The target is the eukaryotic Sm protein F: MDTVSDINPRPFLEEITRKQIIVRLKWGWELRGVLKSSDQYMNLHMLNTEEYVDGKSRGILGEVLVRCNNVLYIRQCPDEK

The starting binder is a nanobody, numbered sequentially along its chain: DVQLVESGGGLVHPGGSLRLSCAASGRTSGIIAMGWFRQAPGKDREFVAAILRRSGTTYYADSVQGRFTISRDNDKNSVYLQMNSLKPEDTAVYYCAAREAFSFDNPLTGFDYWGRGTQVTVSS

The site spans the target's N-terminal loop, the helix around Phe12 and Glu15, and the strand from Leu72 to Gln76 with its neighbours. Every structure and binding verdict here is computed, not measured. The starting nanobody has no reliable placement, so its residues begin without assignable contacts.

I32Y puts an aromatic ring in CDR1, and E100Q removes a CDR3 charge. How does modelled binding compare with the start?

Prediction: It binds worse. The variant also lacks a dependable pose, and until one appears, contacts cannot explain the outcomes.

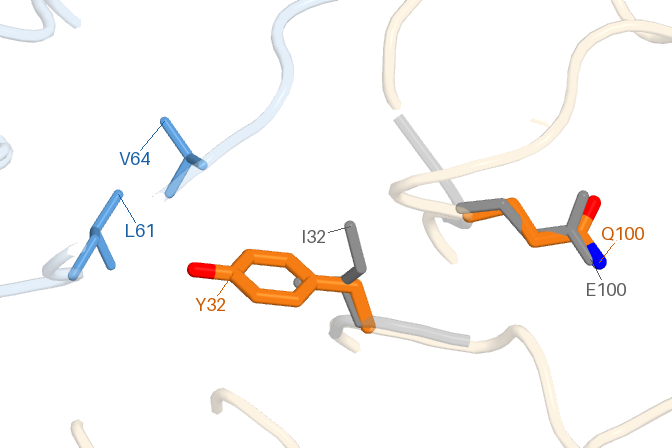
I32Y and E100Q near target Leu61 and Val64, with old side chains gray, new ones orange and target residues blue. Throughout, dashed lines are the polar contacts of just the one model drawn; only those that persist from model to model count as bonds in the text.

T57R in CDR2 and D112H in CDR3 make the binder more positive. Does computed affinity rise?

Prediction: No, it is diminished, and the placement stays uncertain.

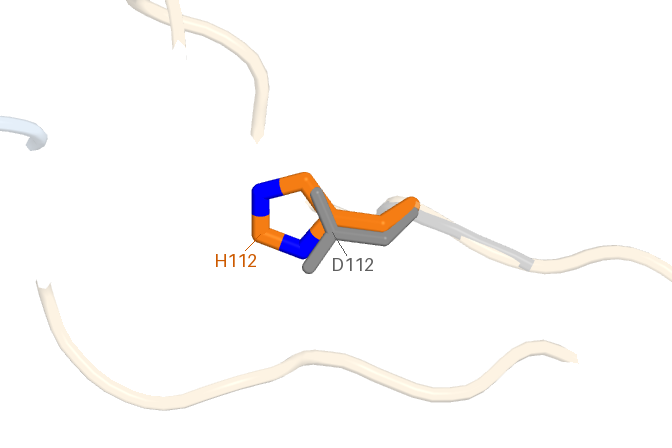
D112H, with no target residue close enough to draw.

In CDR3, F102Y adds a hydroxyl and P107A frees the backbone. Do they improve predicted binding?

Prediction: No, they make it worse, with no clear pose.

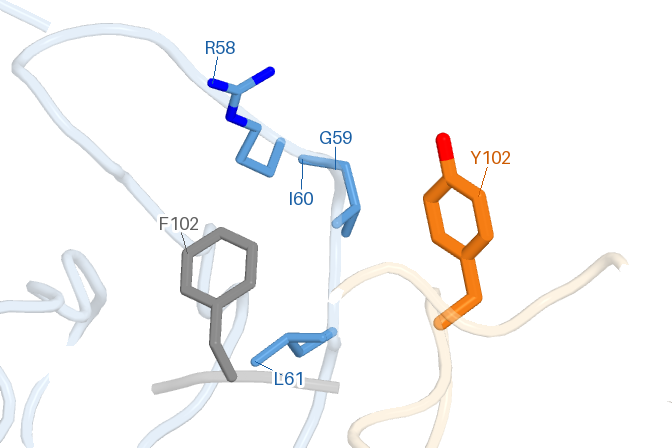
F102Y with target Arg58, Gly59, Ile60 and Leu61.

I32M makes a CDR1 side chain more flexible, and R54S removes a CDR2 charge. Is this variant predicted to bind more strongly?

Prediction: No, it appears weaker and remains unplaced.

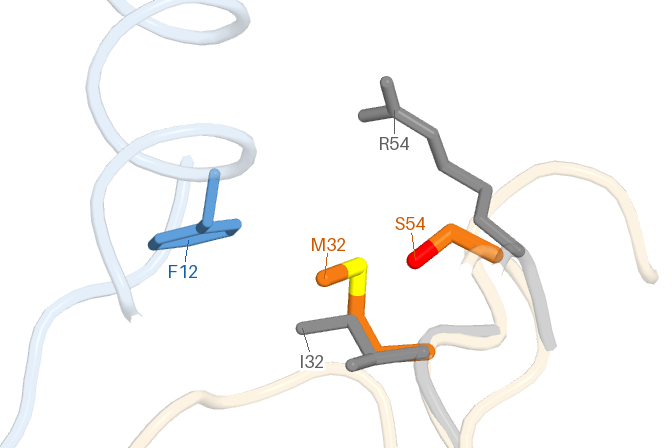
I32M and R54S with target Phe12.

L52I moves a side-chain branch in CDR2, and F104Y adds a hydroxyl in CDR3. What happens to the modelled bound state?

Prediction: It is destabilised, and its geometry is unresolved.

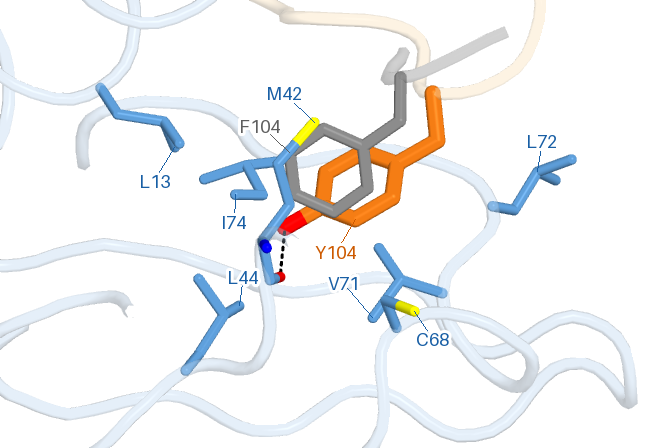
F104Y with target residues including Leu13, Met42 and Val71.

G30E and F104D put acids in CDR1 and CDR3. How does computed binding compare with the start?

Prediction: It binds worse, without settling on a site.

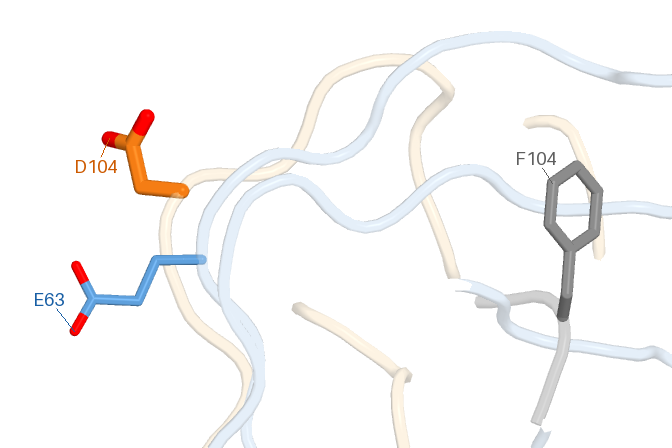
F104D with target Glu63.

S29D adds an acid to CDR1, and F102V removes a CDR3 ring. Is predicted affinity enhanced?

Prediction: No, it falls, and no trustworthy interface forms.

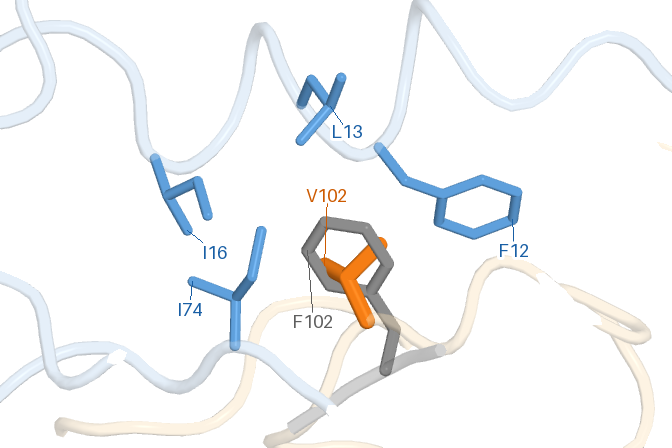
F102V with target Phe12, Leu13, Ile16 and Ile74.

L52F in CDR2 and L108M in CDR3 exchange leucines for other hydrophobic residues. Does modelled binding improve?

Prediction: No, it worsens, and the pose stays doubtful.

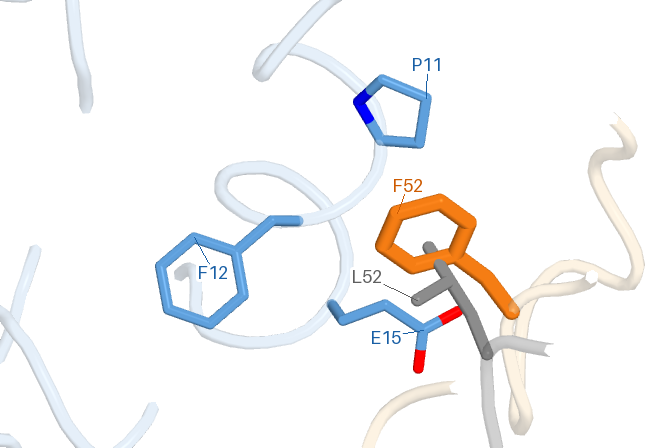
L52F with target Pro11, Phe12 and Glu15.

L52I now comes with R53Q, which neutralises its CDR2 neighbour. Should we expect stronger binding?

Prediction: No, it appears weaker, again with no definite position.

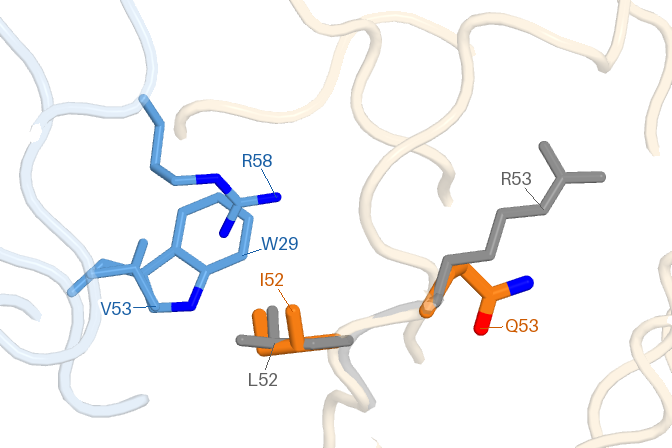
L52I and R53Q with target Trp29, Val53 and Arg58.

S29D now comes with P107G, which loosens CDR3. How is the computed bound state affected?

Prediction: It is destabilised, and there are still no reliable contacts to inspect.

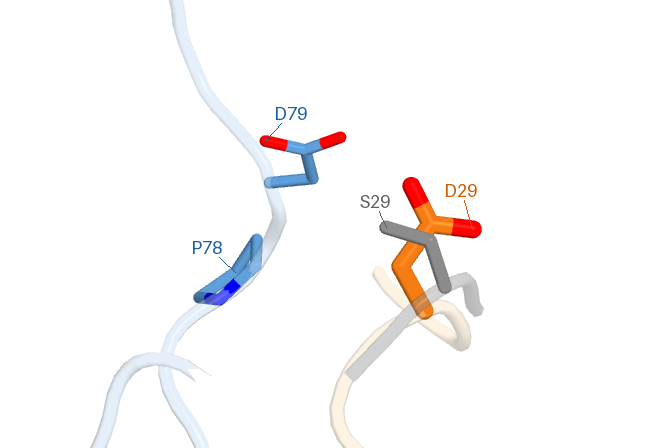
S29D with target Pro78 and Asp79.

I31V shortens a CDR1 side chain, and E100T puts a small, neutral one in CDR3. How does modelled binding compare with the start?

Prediction: It binds better, and both replacements carry forward into the best design so far. A credible pose emerges, with Thr100 grazing the target's Ile74, Arg75 and Gln76, while Val31 makes no lasting contact. Threonine favours extended backbone and may suit lying beside this strand better than the longer glutamate or glutamine, though neither replacement is tested alone.

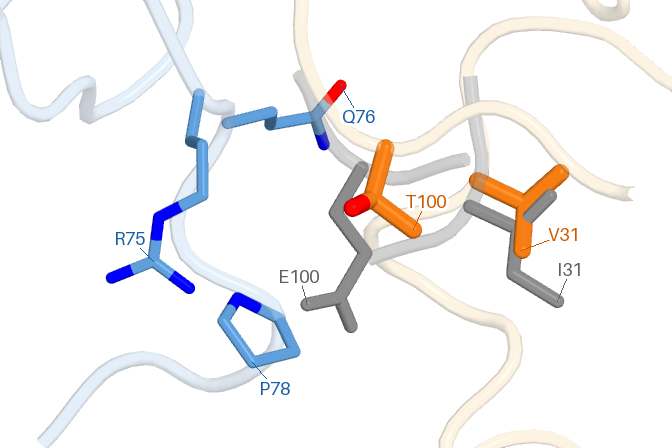
I31V and E100T with target Arg75, Gln76 and Pro78.

L52V and Y59R alter CDR2. Leu52 rests against the target's Pro11, Phe12 and Glu15, and Tyr59 against its Ile7 and Phe12. Is predicted affinity enhanced over the best design so far?

Prediction: No, it is greatly diminished, and the pose is lost. Valine has less reach and arginine brings charge to a nonpolar patch, so either could spoil the packing around the target's Phe12.

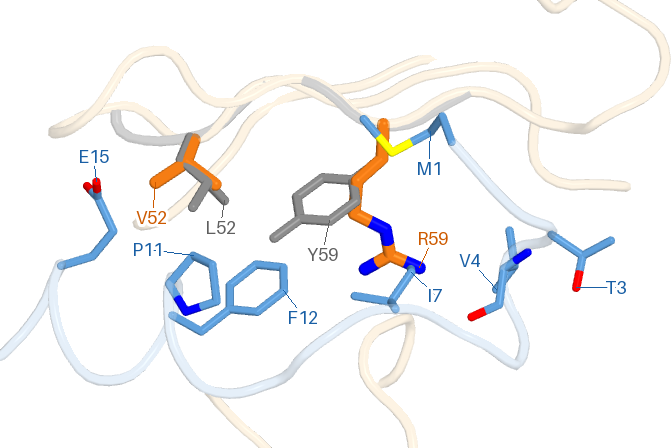
L52V and Y59R with target residues including Ile7, Pro11, Phe12 and Glu15.

G30R replaces a CDR1 glycine that brushes the target's Gln76 and Pro78. R54V replaces a CDR2 arginine that hydrogen-bonds to the target's Glu15 and lies against it and the like-charged Lys19. Does computed binding improve?

Prediction: No, it becomes much worse, and the placement turns uncertain. Valine cannot make side-chain hydrogen bonds, which may outweigh any relief of repulsion, and arginine may be too bulky at position 30.

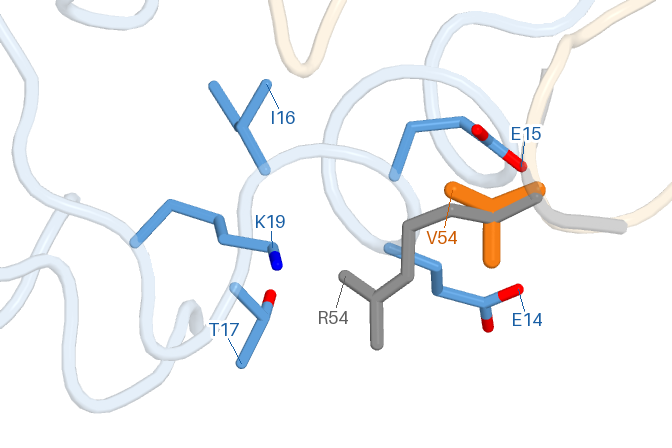
R54V with target residues including Glu15 and Lys19.

F104L and D112G alter CDR3. Phe104 sits among the target's Leu13, Met42, Cys68, Val71 and Ile74, while Asp112 has no consistent partner. Is the variant predicted to bind more strongly?

Prediction: Yes, it appears stronger, and both replacements are kept. Leu104 retains those contacts except Ile74, and Gly112 stays clear of the target. Thr100 gains a backbone hydrogen bond with the target's Gln76, and Phe102 moves from the target's Pro9 to its Leu13 and Ile16. Ser103 loses a hydrogen bond to the target's Leu72, and Asp105 a salt bridge to its Lys26. A smaller hydrophobic residue may let the loop seat more closely, although Gly112 could also help by changing its shape.

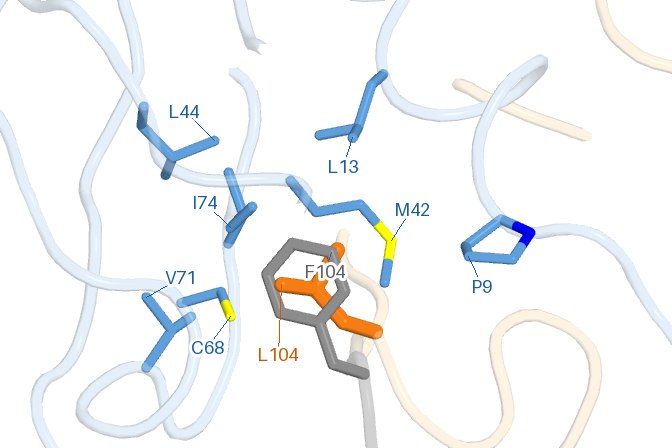
F104L with target residues including Leu13, Met42, Cys68 and Val71.

T57I replaces a CDR2 threonine at the edge of the target's Pro11. F102V replaces a ring nestled against the target's Phe12, Leu13, Ile16 and Ile74. What becomes of the modelled bound state?

Prediction: It is strongly destabilised. Ile57 finds no steady partner. Val102 preserves a backbone hydrogen bond to the target's Ile74 but packs only against its Phe12, and Thr100 loses its bond to the target's Gln76. Asp105 regains its salt bridge, yet that does not compensate. Valine probably leaves the space between helix and strand underfilled.

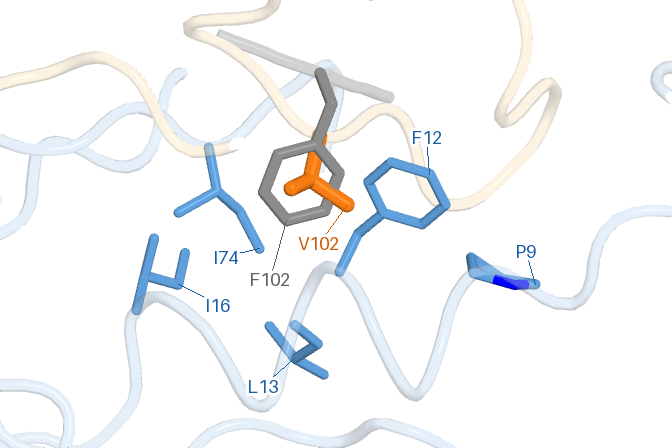
F102V with target Pro9, Phe12, Leu13, Ile16 and Ile74.

S29V and G30T alter CDR1. Both old residues hydrogen-bond through their backbones to the target's Gln76. Ser29 also contacts the target's Pro78 and Asp79, bonding to the latter's backbone. How does computed binding compare with the best design so far?

Prediction: It binds far worse, with no dependable pose. Valine lacks serine's hydroxyl, and two neighbouring branched side chains may distort the loop.

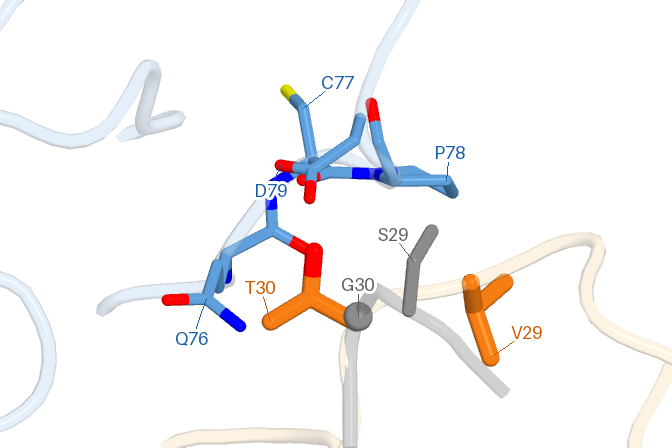
S29V and G30T with target Gln76, Cys77, Pro78 and Asp79.

G30S replaces the glycine whose backbone bonds to the target's Gln76. R99M replaces a CDR3 arginine with no persistent target contact. Is predicted affinity enhanced?

Prediction: Yes, greatly, and both replacements are kept. Ser30 preserves the backbone bond and adds packing against the target's Pro78. Met99 meets the target's Phe12, which Ile32 leaves. Val31 now hydrogen-bonds to the target's Gln76, and Thr100 to its Arg75. Methionine plausibly suits the aromatic surface, while serine may fit where the larger glutamate, arginine and threonine do not. Their separate contributions remain unknown.

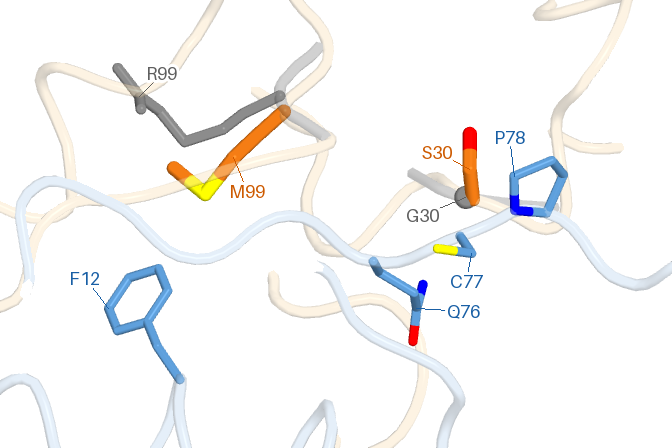
G30S and R99M with target Phe12, Gln76, Cys77 and Pro78.

The best design overall carries G30S, I31V, R99M, E100T, F104L and D112G, and is predicted to bind far better than the start, with a confident interface: DVQLVESGGGLVHPGGSLRLSCAASGRTSSVIAMGWFRQAPGKDREFVAAILRRSGTTYYADSVQGRFTISRDNDKNSVYLQMNSLKPEDTAVYYCAAMTAFSLDNPLTGFGYWGRGTQVTVSS

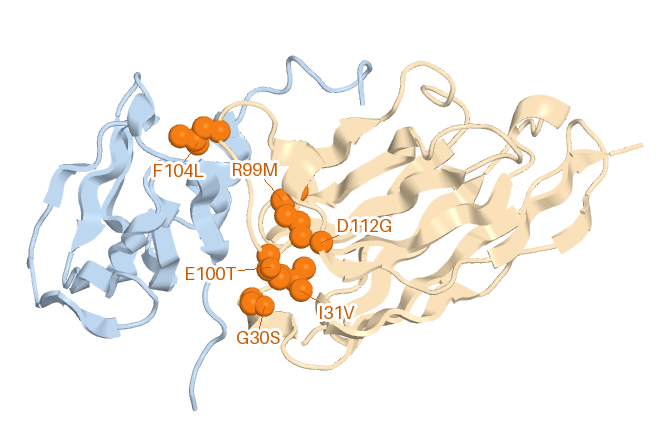
The final complex, with target pale blue, binder pale orange and changed side chains as orange spheres.

So what does this target want? The predictions favour nonpolar cover around its Phe12, supplied by the binder's Leu52, Tyr59, Met99, Phe102, Pro107 and Leu108. They favour an aromatic ring at binder position 102, between helix and strand, and leucine at 104, against the target's Leu13, Met42, Cys68, Val71 and Ile74.

Hydrogen bonds frame this core. The backbones of binder Thr100 and Phe102 pair with the target's Gln76 and Ile74. Small residues at binder positions 29 to 31 hold the target's Gln76, and polar Arg53, Arg54 and Ser55 engage its Glu15.

The predictions argue against shrinking binder positions 52 or 102, adding charge at 59 or 104, going larger than serine at 30, or removing the polar groups at 29 and 54. Because every variant changes two residues, each of these preferences is an inference.